Biochemist: The target is a phospholipase D from a Chloroflexota bacterium, possibly just one domain, and the binder is a 64-residue minibinder.

Target sequence: MSSAVGQTAPGDEIRQMLEAAFAAATHRILAEIYTLTDARIVAELVAAHKWGLDVRVVLDPNQAYNLRSARMLRSAGVSVRWYPVPPGVLLHAKVGLFDDTLVVGSANWTVSGLGVNHELDIKTQDPQAVAAYGSRFETDWTRSNV

Starting binder: ERLRVDLDDPDSRREVARRILRAQLGDDFADVDASRFEVVPKNVGSPYVVLRSDERGDIEVSLE

Co-folded model of the target and the binder:
Amino acid sequence: MSSAVGQTAPGDEIRQMLEAAFAAATHRILAEIYTLTDARIVAELVAAHKWGLDVRVVLDPNQAYNLRSARMLRSAGVSVRWYPVPPGVLLHAKVGLFDDTLVVGSANWTVSGLGVNHELDIKTQDPQAVAAYGSRFETDWTRSNV
Amino acid sequence: ERLRVDLDDPDSRREVARRILRAQLGDDFADVDASRFEVVPKNVGSPYVVLRSDERGDIEVSLE
């Protein structure tokens, strides 16, 4: 019999962490992401929005793979903005703030980043880190284009 | 920049966390208390990893 009941698949550690953070969030999910293409993550953002959470997403404006996800999010009413980067520069962030839990690391929110790639993320509830990122997000949000 | 780490060592985990925060969020997070961090490795199969960063802020994780 499969031992996967409490574990979905090898290599899913970051996906499982993110999905648990989505499930636990009760008031906000704020994200700045270089590449967002994973359909399950898009669905989680939509669901959180429908449940009344403050959901806001900032994406790199030149990563063409974001266009489909941005359209799906916006069609569901989720606020999405594009960070204004100089030519040749990236918004290379992979950051999510789920209430008072901050997740940041090397993994894009893509099938490969949450699946086969070698990645490292960190998760913290340190109040200083959470407050600092919350302030940084609001500044970036204000600067970002609709 | 290349950092070889032992993910079973708490001091190494704290240094990885600081480096990820700096690379992704900038120097404003230099004084964050890394003792409250959880490091989540994926597909590494070993406590020993190499973390590489470049001037664009890319972070690569590999086994070496």

Where is the site?

Structural biologist: It centres on target strands including Lys94–Val95, Val104–Gly105 and Glu119–Thr124, with neighbouring helices and loops. The structures and binding effects here may be plausible, but all are computed rather than measured.

Biochemist: What do the binder edits Leu25Arg, in helix 1, and Phe37Trp, in a loop, do together?

Structural biologist: The design ranks far lower, with no reliable pose. Leu25 lay against target Val95, Val104 and Tyr133, and Phe37 against target Ile122 and Thr124. Burying a charge or enlarging the ring could each be responsible.

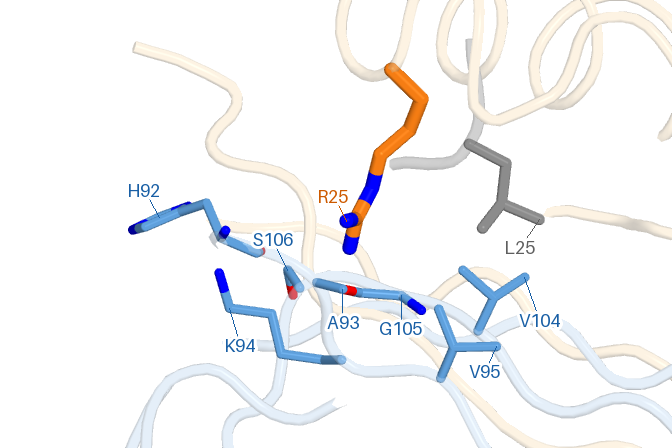
Leu25Arg, overlaid on the earlier pose near target Val95 and Val104, with the old side chain gray, the new one orange and target residues blue. Only one of the repeated predictions is pictured each time, with dashes for its possible hydrogen bonds; the discussion ignores those that don't recur across predictions.

Biochemist: And Leu21Ile with Leu25Glu, both in helix 1?

Structural biologist: This pair also ranks far worse, and its placement is uncertain. Leu21 touched target Ile122. A charge again enters the greasy surroundings of binder position 25, a likely cost, though isoleucine may contribute.

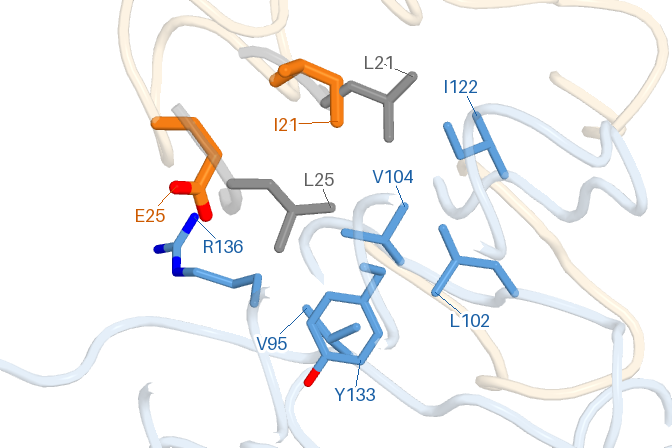
Leu21Ile and Leu25Glu, overlaid on the earlier pose near target Val95, Val104, Ile122 and Tyr133.

Biochemist: What about the loop edits Asp31Asn and Arg36His?

Structural biologist: The ranking is about level, so the starting design remains the current lead. Binder position 31 hardly reaches the target either way. Histidine gives up Arg36's salt bridge to target Asp126 and backbone hydrogen bond to Thr124, suggesting neither is essential.

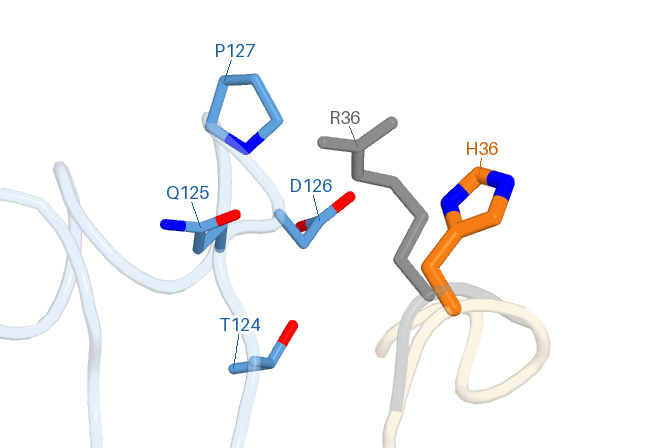
Arg36His beside target Thr124 and Asp126.

Biochemist: How does Val40Ala, in strand 2, fare?

Structural biologist: It ranks lower and yields no dependable pose. Val40 paired its backbone with target Asp121 while its side chain met Glu13 and Met17. Alanine probably leaves that space underfilled, and it favors strands less.

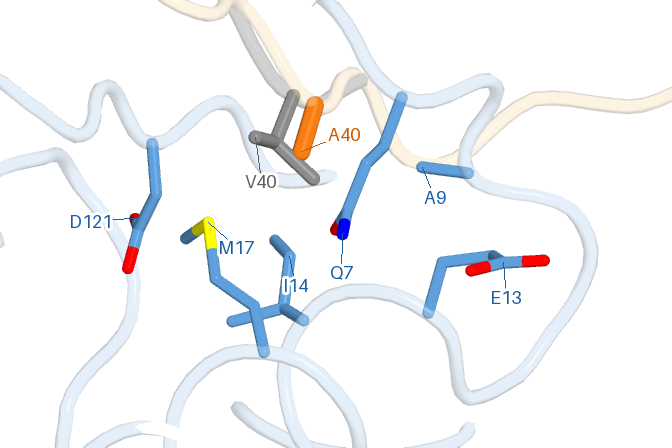
Val40Ala near target Glu13, Met17 and Asp121.

Biochemist: And Val40Ile?

Structural biologist: That ranks far higher and becomes the current lead. Isoleucine keeps valine's contacts and adds packing against target Asp121 and Lys123, while binder Phe29 and Phe37 gain contacts too. The extra carbon seems to improve the fit while preserving the branching that suits a strand.

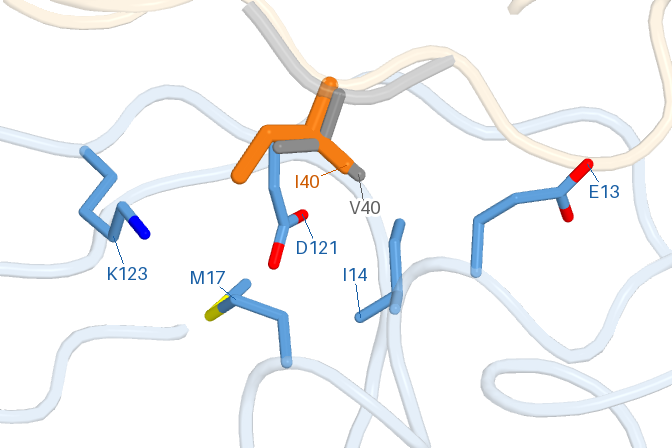
Val40Ile among target Glu13, Met17, Asp121 and Lys123.

Biochemist: What happens with Glu38Met and Ile40Asp, on the same strand?

Structural biologist: The design is far inferior by the score, and no convincing pose emerges. Methionine cannot make Glu38's salt bridge to target Lys123, and aspartate would put negative charge near target Glu13 and Asp121. I suspect the aspartate more, but the effects are entangled.

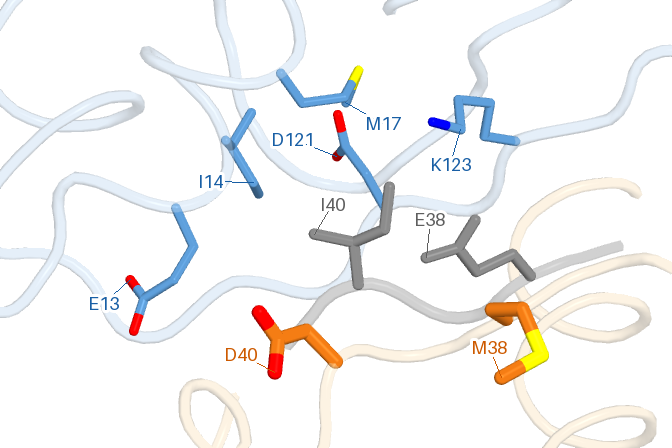
Glu38Met and Ile40Asp, overlaid on the earlier pose near target Glu13, Asp121 and Lys123.

Biochemist: What of Ala17Val in helix 1 with Asp58Glu in strand 4?

Structural biologist: They rank better, and both enter the current lead. Valine offers more nonpolar surface to target Ile122, which alanine already touched. The longer glutamate retains the salt bridge to target Lys94 and adds a hydrogen bond to His92. Either could supply the gain.

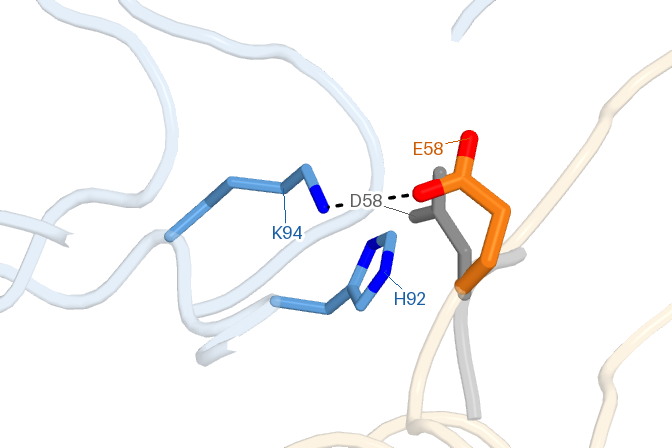
Asp58Glu beside target His92 and Lys94.

Biochemist: How about Gln24Tyr, in helix 1, with Phe37Gln?

Structural biologist: Together they rank far lower. Tyrosine lies against target Val104, Gly105 and Ser106, but loses Gln24's hydrogen bonds to the target backbone at His92 and Lys94. Gln37 hydrogen-bonds to target Thr124 and Asp126, abandoning the ring's contacts with Ile122 and Ala129. Both trades plausibly hurt.

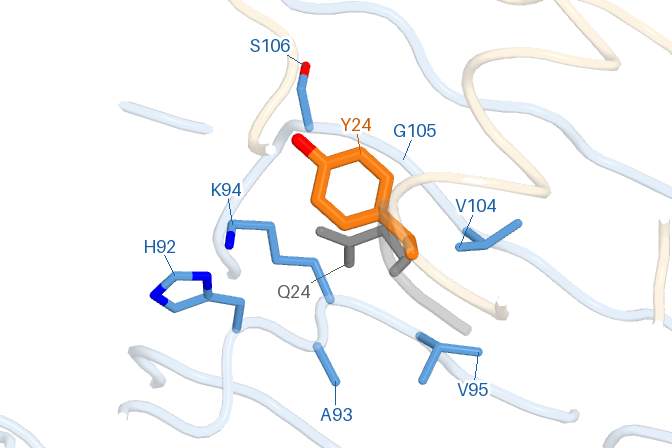
Gln24Tyr near target His92, Lys94, Val104 and Gly105.

Biochemist: And Leu63Glu, near the binder's C terminus?

Structural biologist: It ranks about the same and is not kept. Both side chains rest against target His118, so this loop position apparently tolerates charge.

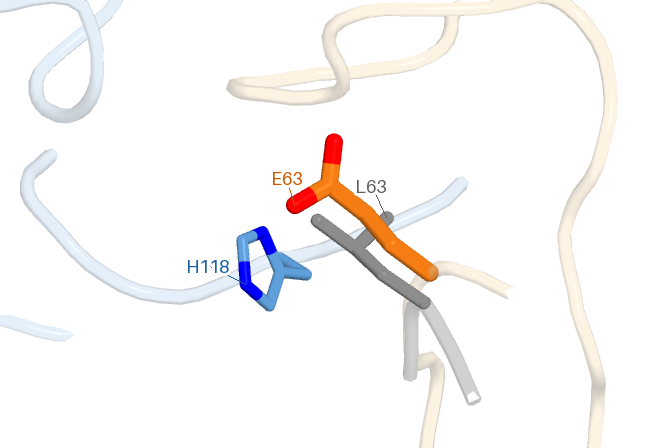
Leu63Glu beside target His118.

Biochemist: What comes of Ile40Val with the loop edit Arg56Pro?

Structural biologist: The ranking scarcely moves, and the current lead stands. Valine keeps the backbone pairing but loses target Glu13 and Lys123, and binder position 56 only grazes the target either way. Given isoleucine's earlier gain, proline might compensate, but the contacts don't explain the tie.

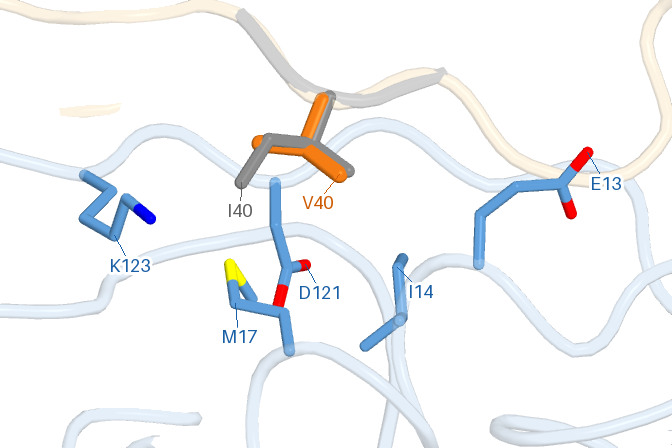
Ile40Val near target Glu13, Met17, Asp121 and Lys123.

Biochemist: What about Asp28Glu, in a loop, with Lys42Val in strand 2?

Structural biologist: This design ranks worse. Either acid at binder position 28 forms a salt bridge with target Arg136. Valine keeps the backbone pairing with target Glu119 but cannot replace Lys42's hydrogen bonds to the backbone of target Gly113, Gly115 and Asn117. Losing a polar side chain there is the likelier cost.

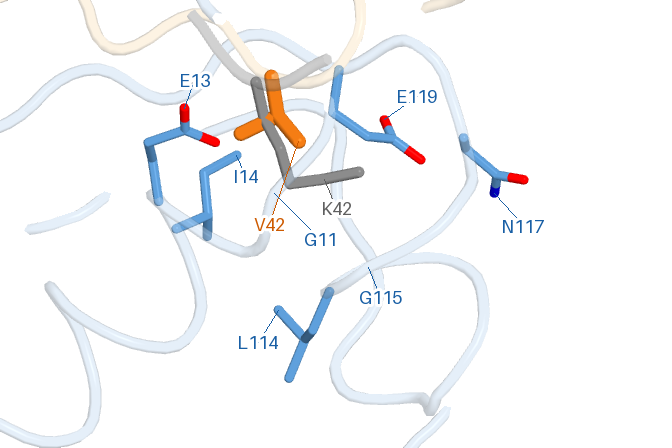
Lys42Val near target Glu13, Ile14, Gly115, Asn117 and Glu119.

Biochemist: And Ile20Trp, in helix 1, with Glu58Tyr?

Structural biologist: By the score, that is far inferior. Tryptophan keeps target Val104 but trades Leu120 and Ile122 for Gly105 and Ser106. Tyrosine reaches target Leu90, giving up the His92 hydrogen bond and Lys94 salt bridge. Binder Gln24 also loses its hydrogen bonds to the target backbone, so the added bulk may displace the helix.

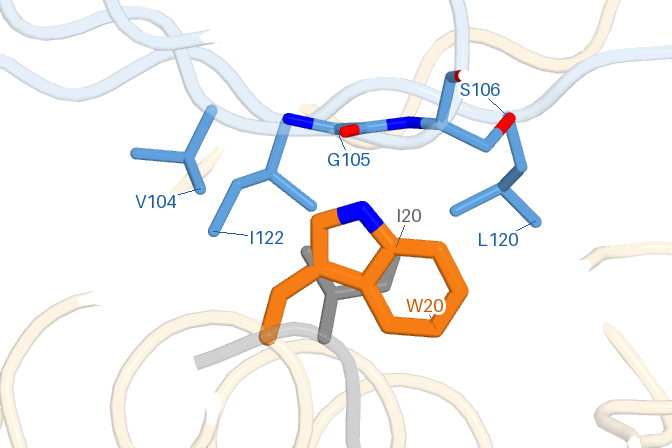
Ile20Trp near target Val104, Gly105, Ser106, Leu120 and Ile122.

Biochemist: How do the loop edits Phe37Leu and Asn43Asp fare?

Structural biologist: They rank far worse, leaving the pose unresolved. Leucine may not cover target Ile122, Thr124 and Ala129 as the ring did. Asn43 hydrogen-bonded to the backbone of target Val116, and aspartate lacks its amide donor. Neither explanation is tested alone.

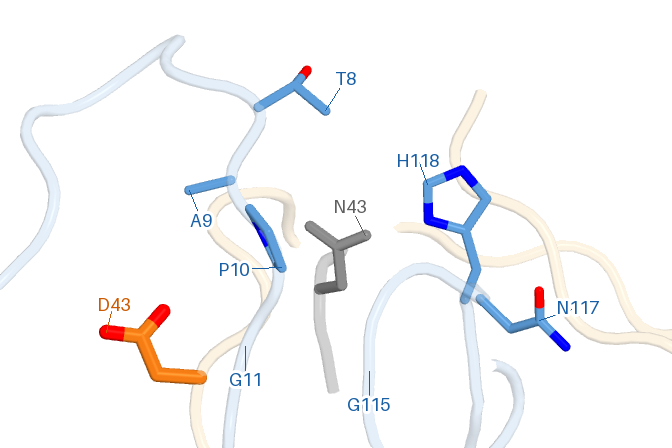
Asn43Asp, overlaid on the earlier pose near target Gly115, Asn117 and His118.

Biochemist: What about Phe29Trp, in a loop, with Glu38Lys?

Structural biologist: There is little to choose between this design and the current lead, which stays. Tryptophan still touches target Ala132, exchanging Tyr133 and Arg136 for Gln128 and Ala129. Lysine loses the salt bridge to target Lys123 but keeps the backbone pairing, which may matter more.

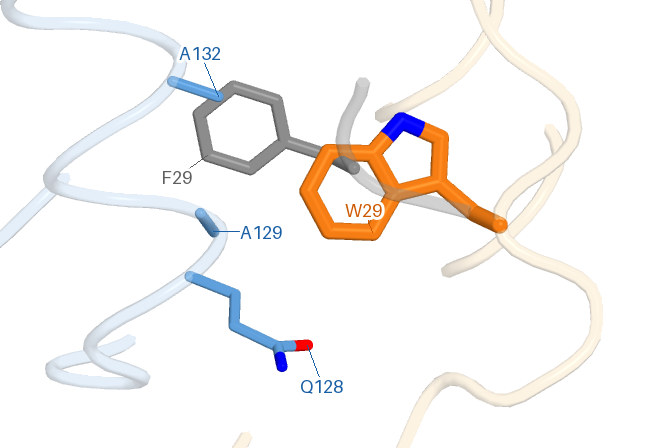
Phe29Trp near target Gln128, Ala129 and Ala132, with the old binder overlaid on the new pose.

Biochemist: And Leu25Phe with Lys42Ser?

Structural biologist: The pair ranks higher and is carried into the current lead. Leucine had been touching only target Tyr133 with its side chain, whereas phenylalanine also reaches Val95 and Val104. Serine replaces lysine's hydrogen bonds with ones to target Glu13 and the Gly11 backbone, which valine's side chain could not make. Both look helpful, but the credit cannot be divided.

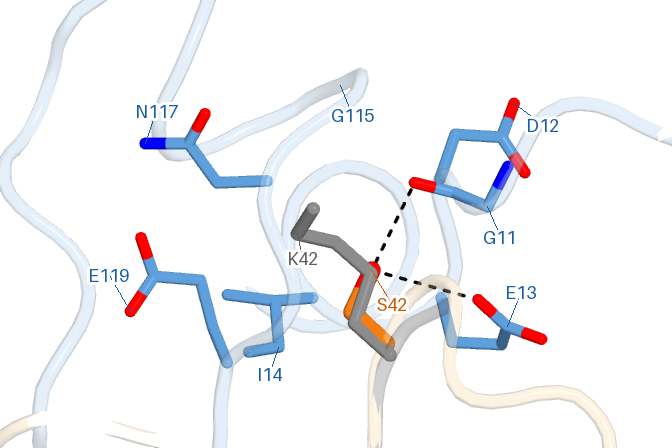
Lys42Ser beside target Gly11, Glu13, Ile14 and Glu119.

Biochemist: What do Phe37His and Leu63Asn do?

Structural biologist: They rank far lower and are dropped. Histidine hydrogen-bonds to target Thr124 but loses Ile122 and Ala129, and asparagine only brushes target His118. Since binder position 63 tolerated glutamate, the loss of nonpolar packing at 37 is the stronger suspect.

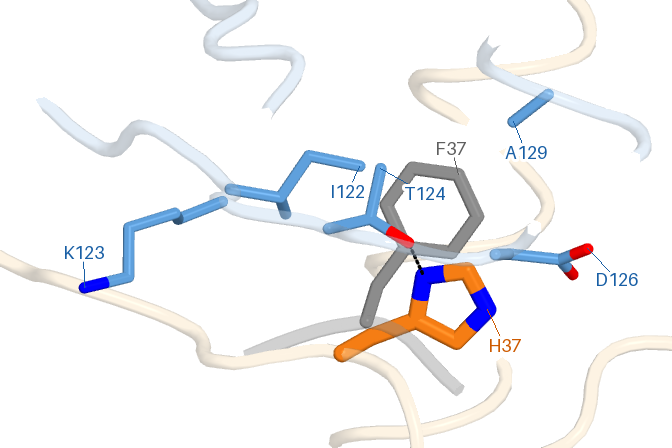
Phe37His near target Ile122, Thr124, Asp126 and Ala129.

Biochemist: Which design is best overall?

Structural biologist: The one carrying Ala17Val, Leu25Phe, Val40Ile, Lys42Ser and Asp58Glu. It ranks far higher than the start, with a confidently predicted interface.

Final binder: ERLRVDLDDPDSRREVVRRILRAQFGDDFADVDASRFEVIPSNVGSPYVVLRSDERGEIEVSLE

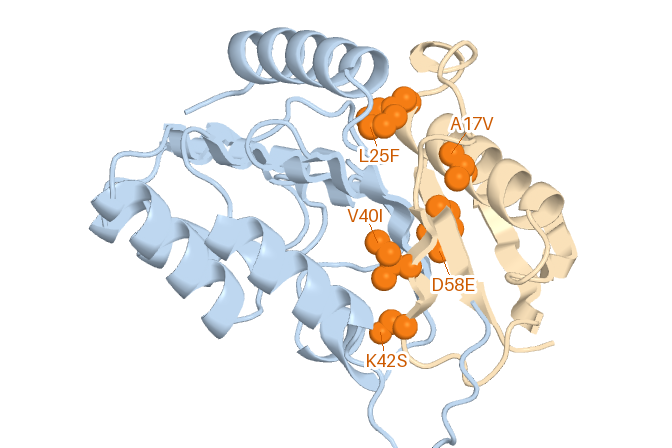
The final complex, with the target pale blue, the binder pale orange and side chains that differ from the start as orange spheres.

Biochemist: So what does this target want from a binder?

Structural biologist: The predictions favor a strand whose positions 38, 40 and 42 pair with the backbone of target Lys123, Asp121 and Glu119. Position 40 suits a branched hydrophobic residue, with isoleucine giving the clearest single gain, and 42 appears to suit a hydrogen-bond donor.

They also favor nonpolar helix residues at 17, 20, 21 and 25 over target Val95, Val104, Leu120, Ile122 and Tyr133, with phenylalanine at 37 alongside. Binder Gln24, Asn43 and Glu58 supply hydrogen bonds to the target's Lys94 backbone, Val116 backbone and His92, respectively. The side chains at binder positions 36, 38 and 63 seem more forgiving.

The predictions argue against alanine or aspartate at 40, charge at 25, bulky aromatics at 20, 24 and 58, and replacing Phe37. Apart from alanine at 40, those warnings come from paired edits, so each remains an inference.